The binder covers a mostly helical surface of a DUF6455 domain-containing protein from an unclassified Mesorhizobium. One side of this surface, at the N-terminus, is largely hydrophobic, and the helix beside it is more polar. Every structure and outcome here is a computed prediction, with no binding measurement behind it.

Target sequence: MTFLDYLISVDARTALMGRMMQKLGVDRQLKVIADHAAVTNRAVDRCRSCGHQDECSTWLDQHLQADDPPDYCRNRDLIARLQHAAGRQ

Starting binder: QLSSRKEASLIIKRFIKERLSPKDPMVQKMAKKQLGIPADSEKGFNKFIDYKIDKMFNPIVEFAKSKGVPINYQN

Predicted structure:
Amino acid sequence: MTFLDYLISVDARTALMGRMMQKLGVDRQLKVIADHAAVTNRAVDRCRSCGHQDECSTWLDQHLQADDPPDYCRNRDLIARLQHAAGRQ
Amino acid sequence: QLSSRKEASLIIKRFIKERLSPKDPMVQKMAKKQLGIPADSEKGFNKFIDYKIDKMFNPIVEFAKSKGVPINYQN
């Protein structure tokens, strides 16, 4: 894997992570918390190490809206905290 | 911690310049899409590199370490 190929794959995972956060209603909360850059980088890192990219993409395409991420999502705890901070049930 | 990030950033910038070319069409495409700038000049290419270091520091460090680059940085 070349370095350029690696950057492309990380960009794709960043986009996928962004779609998940938006679907679960926490994309704005993620941008306004303290240390949002560090939190976002760690969330992307979790998606980079996740083996479920295709399943995640399919899940996002199949669900118009959702309250919870798929069980395999490594960002589920972060999402739950962001949902709580945003006042979501 | 900041001095370690600063030292690591210099190592990473050198690593990137050894592996990416401003002449690469994909590098130019990424810079145009992500920053709206041309990356085919030295100035534009440096801006693209700084952007990637800012947005993707940890992934780039992990890749560099996997290639044997000695980086003394955590988190």

At the outset, the binder's Phe15, Ile16, Arg19, Leu20, Ile60 and Phe63 surround the target's Phe3, while its Gln34 and Lys52 engage the target's Asp11. Each candidate carries mutations in the binder and is compared with the baseline, the best design so far.

The first candidate pairs L20Q with N58S and is a far poorer predicted binder, with no reliable placement on the target. The binder's loop residue Leu20 lies against the target's Phe3 and Leu4, where a polar glutamine is probably unwelcome. Asn58, in the binder's fourth helix, only grazes the target's Asp45, though either mutation could contribute.

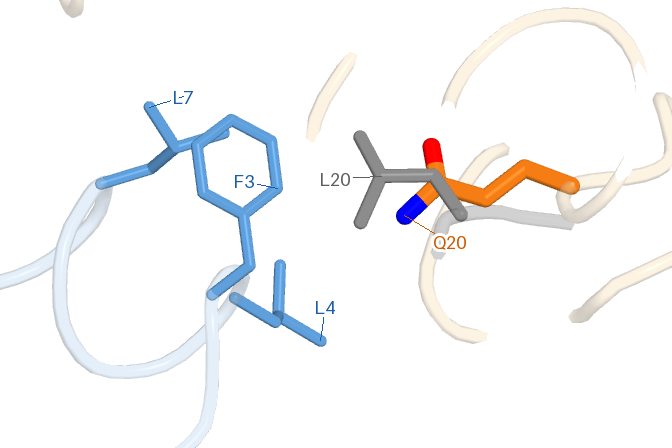
L20Q overlaid on the baseline pose near the target's Phe3, Leu4 and Leu7, with the old side chain gray, the new one orange and target residues blue. Dashes in these pictures mark polar contacts in a single prediction; some don't hold up in repeat predictions, and the text doesn't count them.

Together, M26S, K52E and N58S are expected to reduce affinity. In the baseline, the binder's Met26 covers the target's Leu4 and Ile8, and its Lys52 forms a salt bridge with Asp11. Serine offers little hydrophobic surface and glutamate should repel aspartate. The binder docks differently, with Ser26 on the target's Tyr6, Glu52 on its Phe3, and Ser58 making no lasting contact.

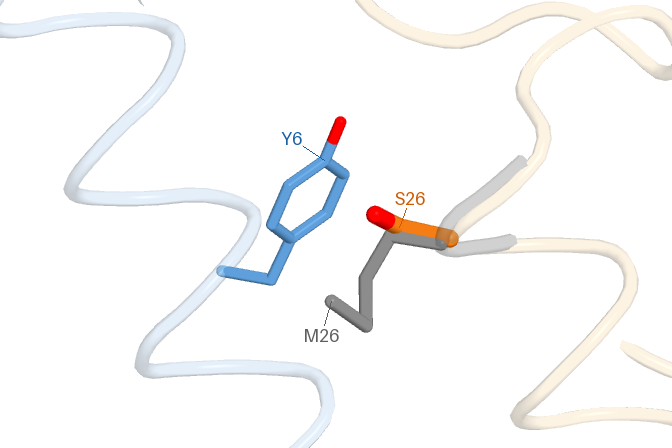
M26S near the target's Tyr6, with the old binder overlaid on the new pose.

L20F, K52R and F63L give a much poorer predicted binder that finds no dependable pose. Arginine keeps the charge facing the target's Asp11, but the other mutations reshape the packing around its Phe3, adding bulk at binder position 20 and removing a ring at 63. Their effects cannot be separated here.

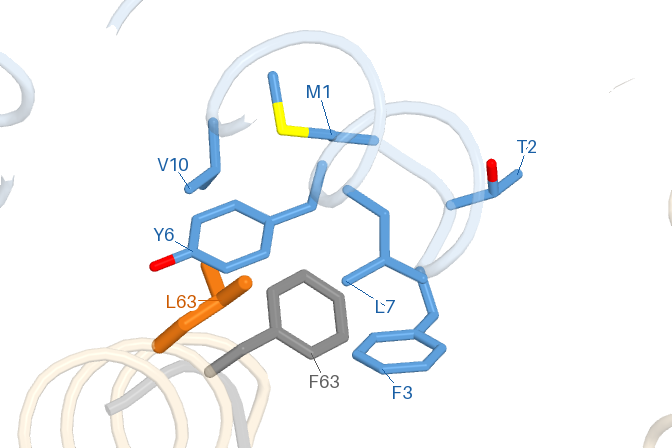
F63L overlaid on the baseline pose, with target residues including Thr2, Phe3 and Tyr6.

With K55R, M56Y and P59A, the candidate is a better predicted binder. In the loop before the binder's fourth helix, Tyr56 keeps methionine's contacts with the target's Leu7 and Val10, extends to Val44, and both lies against and hydrogen-bonds to Asp11 and Thr14. A ring tipped with a hydroxyl seems suited to this border between greasy and polar surface. The binder's Ala59 retains proline's backbone hydrogen bond to the target's Tyr6, Arg55 makes only light contact, and Asn58 gains a hydrogen bond to the target's Asp45. The three mutations share the credit and enter the baseline.

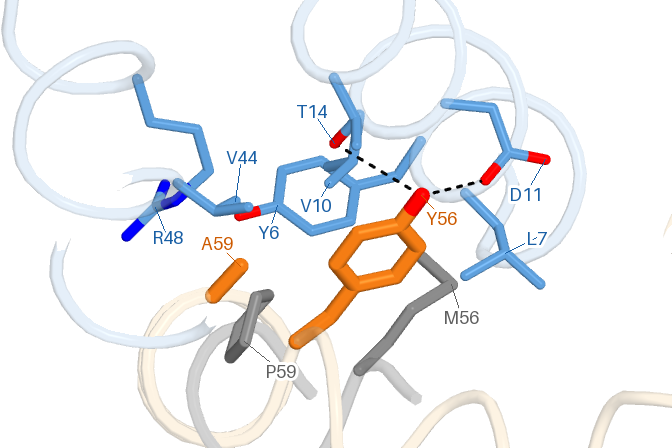
M56Y and P59A with target residues including Tyr6, Leu7, Val10, Asp11 and Thr14.

F57L and I60L, both in the binder's fourth helix, are expected to enhance affinity. Leu60 sits on the target's Phe3 as isoleucine did. Where Phe57 only brushed the target's Asn41, the backbones of Leu57 and Asn58 now hydrogen-bond to it, and the binder's Asn75 reaches the target's Ala38. The binder may be settling closer to the polar helix, although its Tyr56 lets go of Val44 and the hydrogen bond to Thr14. Both mutations carry forward.

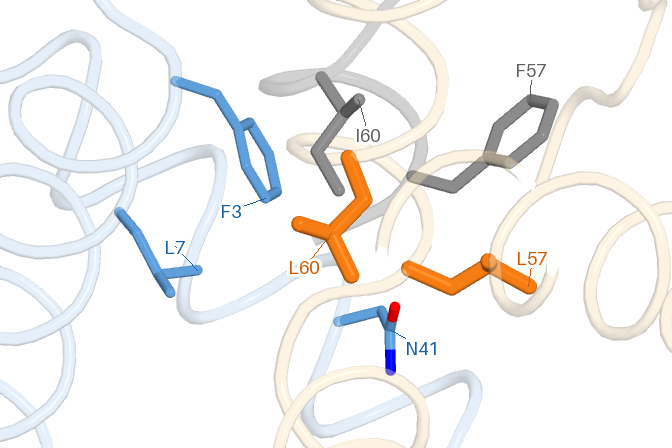
I60L and F57L with the target's Phe3, Leu7 and Asn41.

Combining Y56Q and F63L yields a far poorer predicted binder in a different pose. Gln56 leaves tyrosine's site and merely grazes the target's Phe3, while Leu63 moves from the target's Thr2, Phe3 and Tyr6 to Leu4, Leu7 and Ile8. The two rings may have helped fix the binder's orientation.

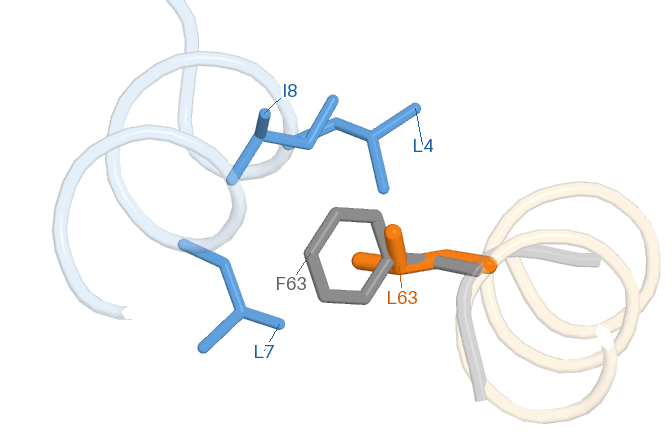
F63L with the target's Leu4, Leu7 and Ile8, the old binder overlaid on the new pose.

N58Y with N75F is expected to reduce affinity sharply. The binder's Asn58 had hydrogen bonds to the target's Asn41 and Asp45, whereas tyrosine simply rests on Asp45. At the binder's C-terminus, phenylalanine loses Asn75's hydrogen bonds to the target's Ala38 backbone and Arg42. The salt bridge from binder Glu62 to target Arg48 also goes. Small amides appear to fit this polar helix better than rings.

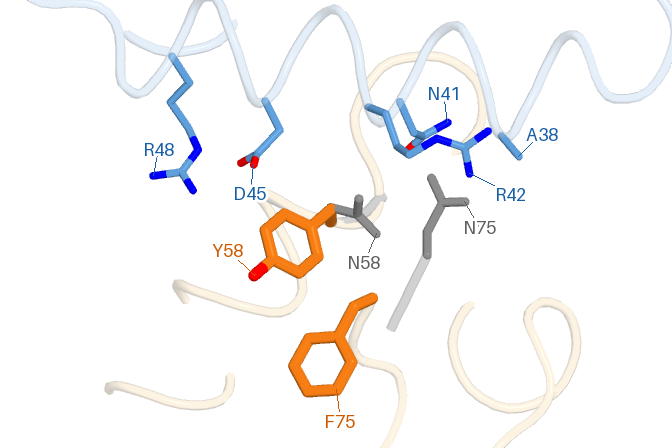
N75F and N58Y with the target's Ala38, Asn41, Arg42, Asp45 and Arg48.

F63Y alone leaves predicted affinity essentially unchanged. The ring still covers the target's Thr2, Phe3 and Tyr6, and the tyrosine adds hydrogen bonds to the backbone of Met1 and Phe3. These may only repay the cost of taking a hydroxyl out of water. The baseline keeps Phe63.

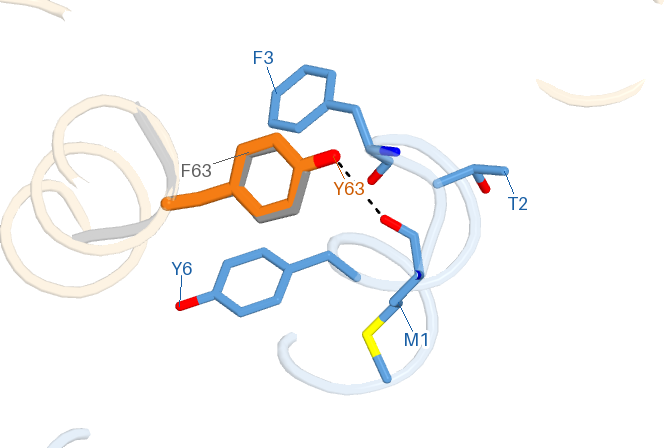
F63Y with the target's Met1, Thr2, Phe3 and Tyr6.

Y56R makes a poorer predicted binder. Arginine turns the hydrogen bond with the target's Asp11 into a salt bridge and still touches Val10 and Thr14, but it gives up Leu7. The backbone hydrogen bond from binder Asp54 to target Asn41 is lost too, though binder Asn58 gains contact there. Charge pairing apparently cannot replace the ring's broad packing.

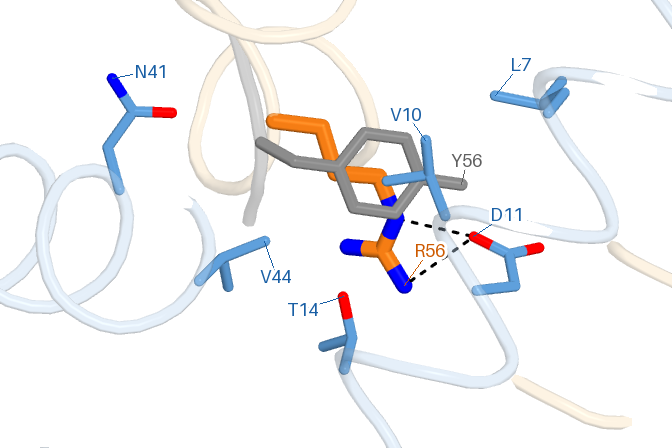
Y56R with target residues including Leu7, Val10, Asp11 and Thr14.

The mutation L57I is expected to reduce affinity greatly. Binder positions 57 and 58 both lose their backbone hydrogen bonds to the target's Asn41. Isoleucine branches right beside the main chain, so it plausibly disturbs the backbone geometry at the start of this helix.

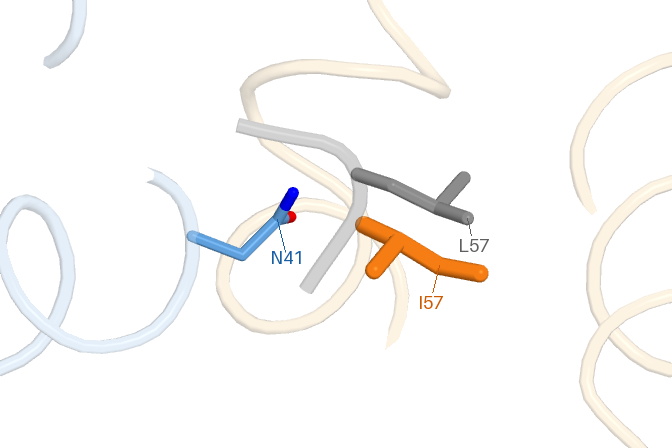
L57I beside the target's Asn41.

A candidate carrying I53H, Y56F and A59W is a much poorer predicted binder and cannot be placed with confidence. Phe56 lacks the hydroxyl that reached the target's Asp11, and tryptophan may crowd the space where Ala59 meets the target's Tyr6, Val10 and Arg48. The binder's Ile53 had only a glancing contact with Asn41.

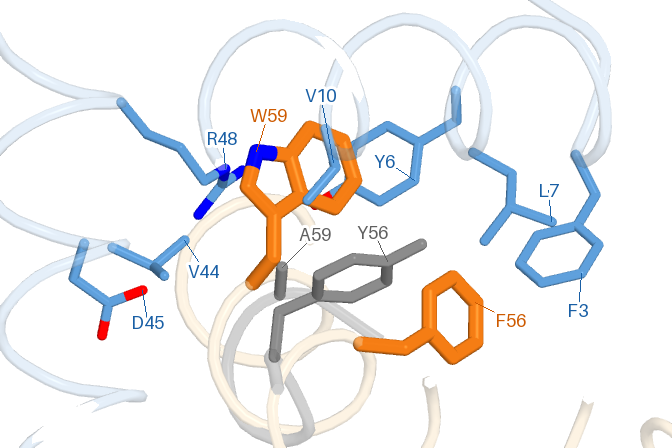
Y56F and A59W overlaid on the baseline pose, with target residues including Tyr6, Leu7, Val10 and Arg48.

For K47I, R55K and L57F together, a large reduction in affinity is expected. Binder position 47 stays clear of the target either way. Lys55 loosens arginine's hold on the target's Thr14, and the backbone hydrogen bonds from binder positions 55, 57 and 58 to Asn41 disappear. This fits a preference for leucine at 57, without isolating it.

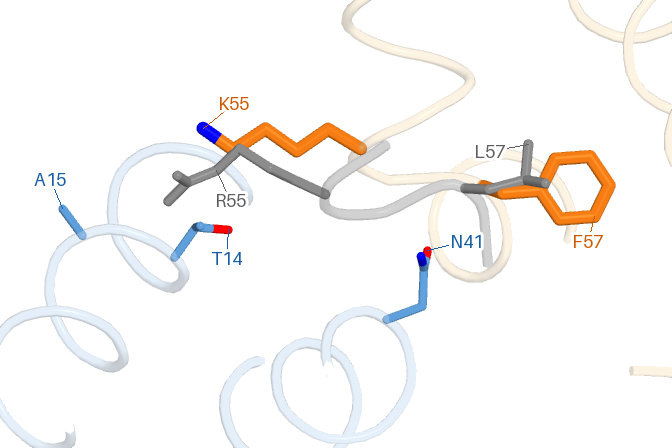
R55K and L57F with the target's Thr14, Ala15 and Asn41.

R55L plus N58Q is a far poorer predicted binder. Position 55 trades the target's Thr14 and Asn41 for Thr40. Gln58, just a methylene longer than asparagine, holds neither Asn41 nor Asp45, and the binder's Leu57 and Asn75 lose their hydrogen bonds to the target's Asn41 and Ala38. This polar network seems to depend on precise spacing.

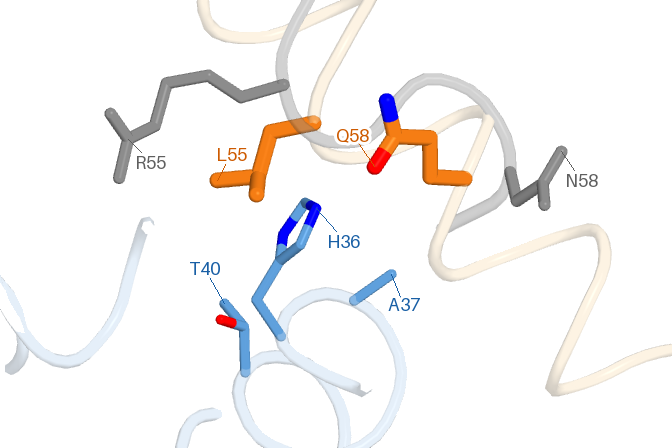
R55L and N58Q with the target's His36, Ala37 and Thr40, the old binder overlaid on the new pose.

Introducing I16V and Y56P is expected to reduce affinity substantially. Val16, in the binder's first helix, still meets the target's Phe3, but the pose changes and Pro56 keeps none of tyrosine's contacts. Proline, short and restrictive to the backbone, is the likelier cause.

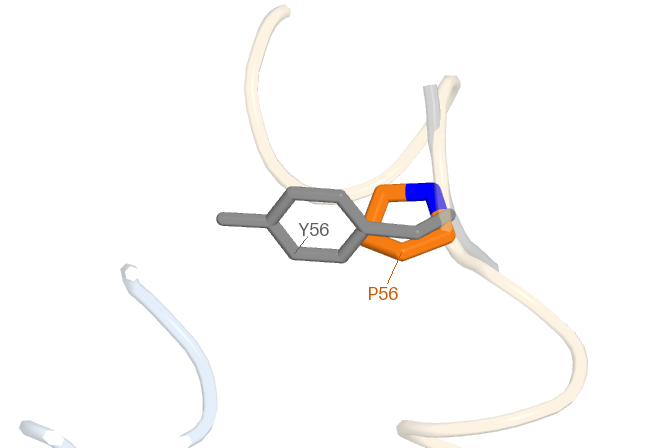
Y56P with the old binder overlaid on the new pose and no target residue drawn.

Y56H and A59K produce a much poorer predicted binder with no settled pose. Histidine probably cannot span the target from Leu7 to Thr14 as tyrosine does, and Lys59 would bring a long, positive side chain up against the target's Arg48.

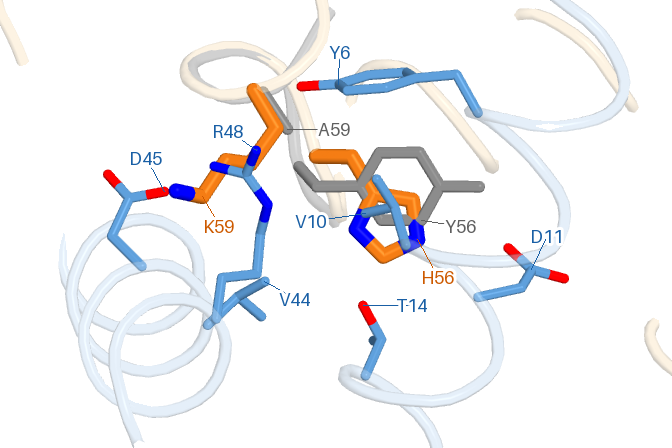
A59K and Y56H overlaid on the baseline pose, with target residues including Tyr6, Asp11, Thr14 and Arg48.

D54L, in the binder's third helix, is expected to enhance affinity. Leucine keeps the backbone hydrogen bond to the target's Asn41 and adds packing on Ala37, whose methyl group should suit it better than it suits a carboxylate. The binder's Phe48 also reaches the target's Leu7, and its Glu62 hydrogen-bonds to Tyr6. Leu54 joins the baseline.

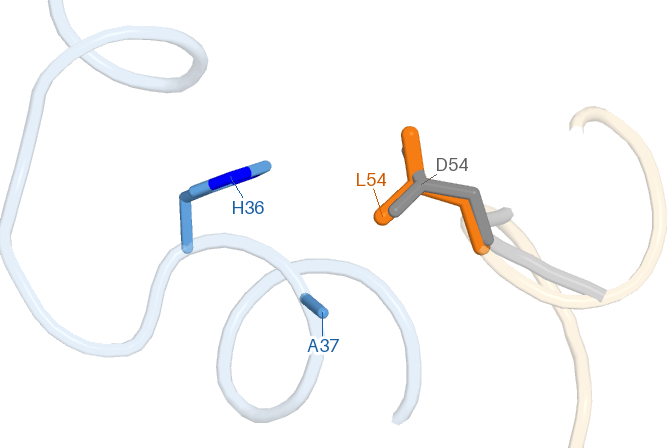
D54L with the target's His36 and Ala37.

On its own, F63L gives a far poorer predicted binder, lacking any convincing pose. Since tyrosine was tolerated here, a flat aromatic ring seems to be what the target's Thr2, Phe3 and Tyr6 require. This mutation may also account for much of the loss in the earlier combinations containing it.

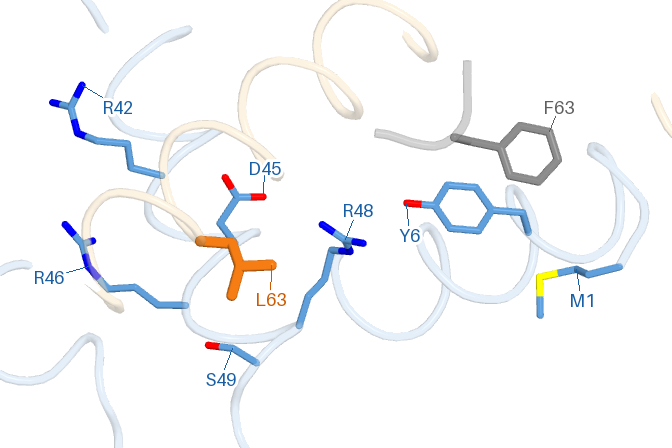
F63L overlaid on the baseline pose, with target residues including Met1, Tyr6 and Arg48.

F15M, R19K and F63Y are together expected to reduce affinity severely, and the binder's position becomes uncertain. All three original side chains touch the target's Phe3. F63Y was neutral on an earlier baseline, so suspicion falls on the first helix, where methionine and lysine lack the flat groups of Phe15 and Arg19.

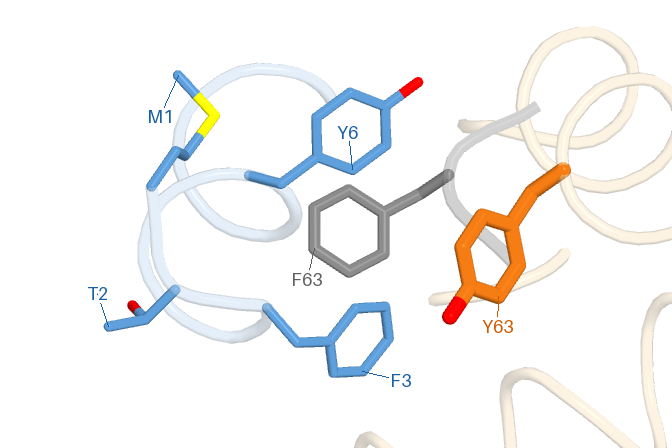
F63Y overlaid on the baseline pose, with the target's Met1, Thr2, Phe3 and Tyr6.

With L60K, the candidate is a much poorer predicted binder, and no trustworthy complex emerges. Isoleucine and leucine both fit against the target's Phe3 here, while lysine would probably bury a charge in that hydrophobic cluster.

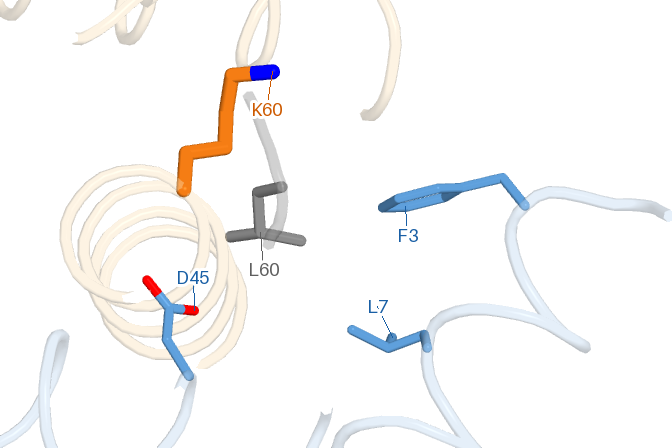
L60K overlaid on the baseline pose, with the target's Phe3, Leu7 and Asp45.

The best design therefore carries D54L, K55R, M56Y, F57L, P59A and I60L. It is a far better predicted binder than the starting design, and its interface is modelled with confidence.

Final binder: QLSSRKEASLIIKRFIKERLSPKDPMVQKMAKKQLGIPADSEKGFNKFIDYKILRYLNALVEFAKSKGVPINYQN

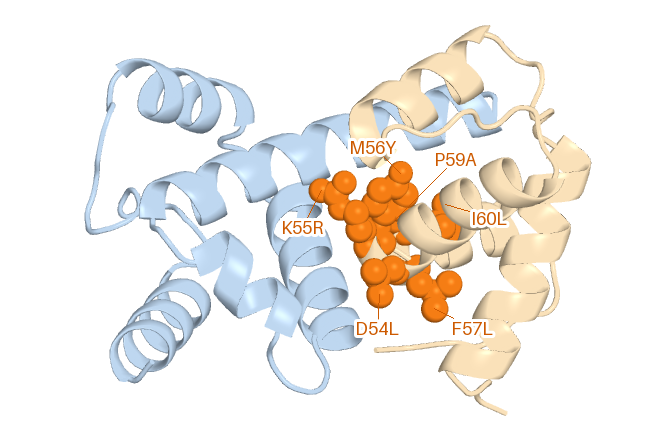
The whole final complex, with the target pale blue, the binder pale orange and side chains that differ from the start as orange spheres.

The predictions favor a close, largely hydrophobic enclosure for the target's Phe3, built from the binder's Phe15, Ile16, Arg19, Leu20, Leu60 and an aromatic ring at 63, with Met26, Met30 and Phe48 covering the target's neighboring Leu4, Leu7 and Ile8. Where this patch meets the target's Asp11, they favor tyrosine at binder position 56, supported by Gln34 and a positive Lys52, with Arg55 resting on the target's Thr14.

Along the polar helix, the preferred binder has leucine at 54 against the target's Ala37, leucine at 57 to present the backbone to Asn41, and asparagines at 58 and 75 for Asp45, Ala38 and Arg42. A small residue at 59 and glutamate at 62 suit the target's Tyr6 and Arg48. The predictions disfavor lysine at 60, leucine at 63, isoleucine at 57 and every tested replacement for Tyr56. Less directly, since the evidence comes from combined mutations, they also argue against polar residues at 20 and 26, a negative charge at 52, and bulk at 58, 59 or 75.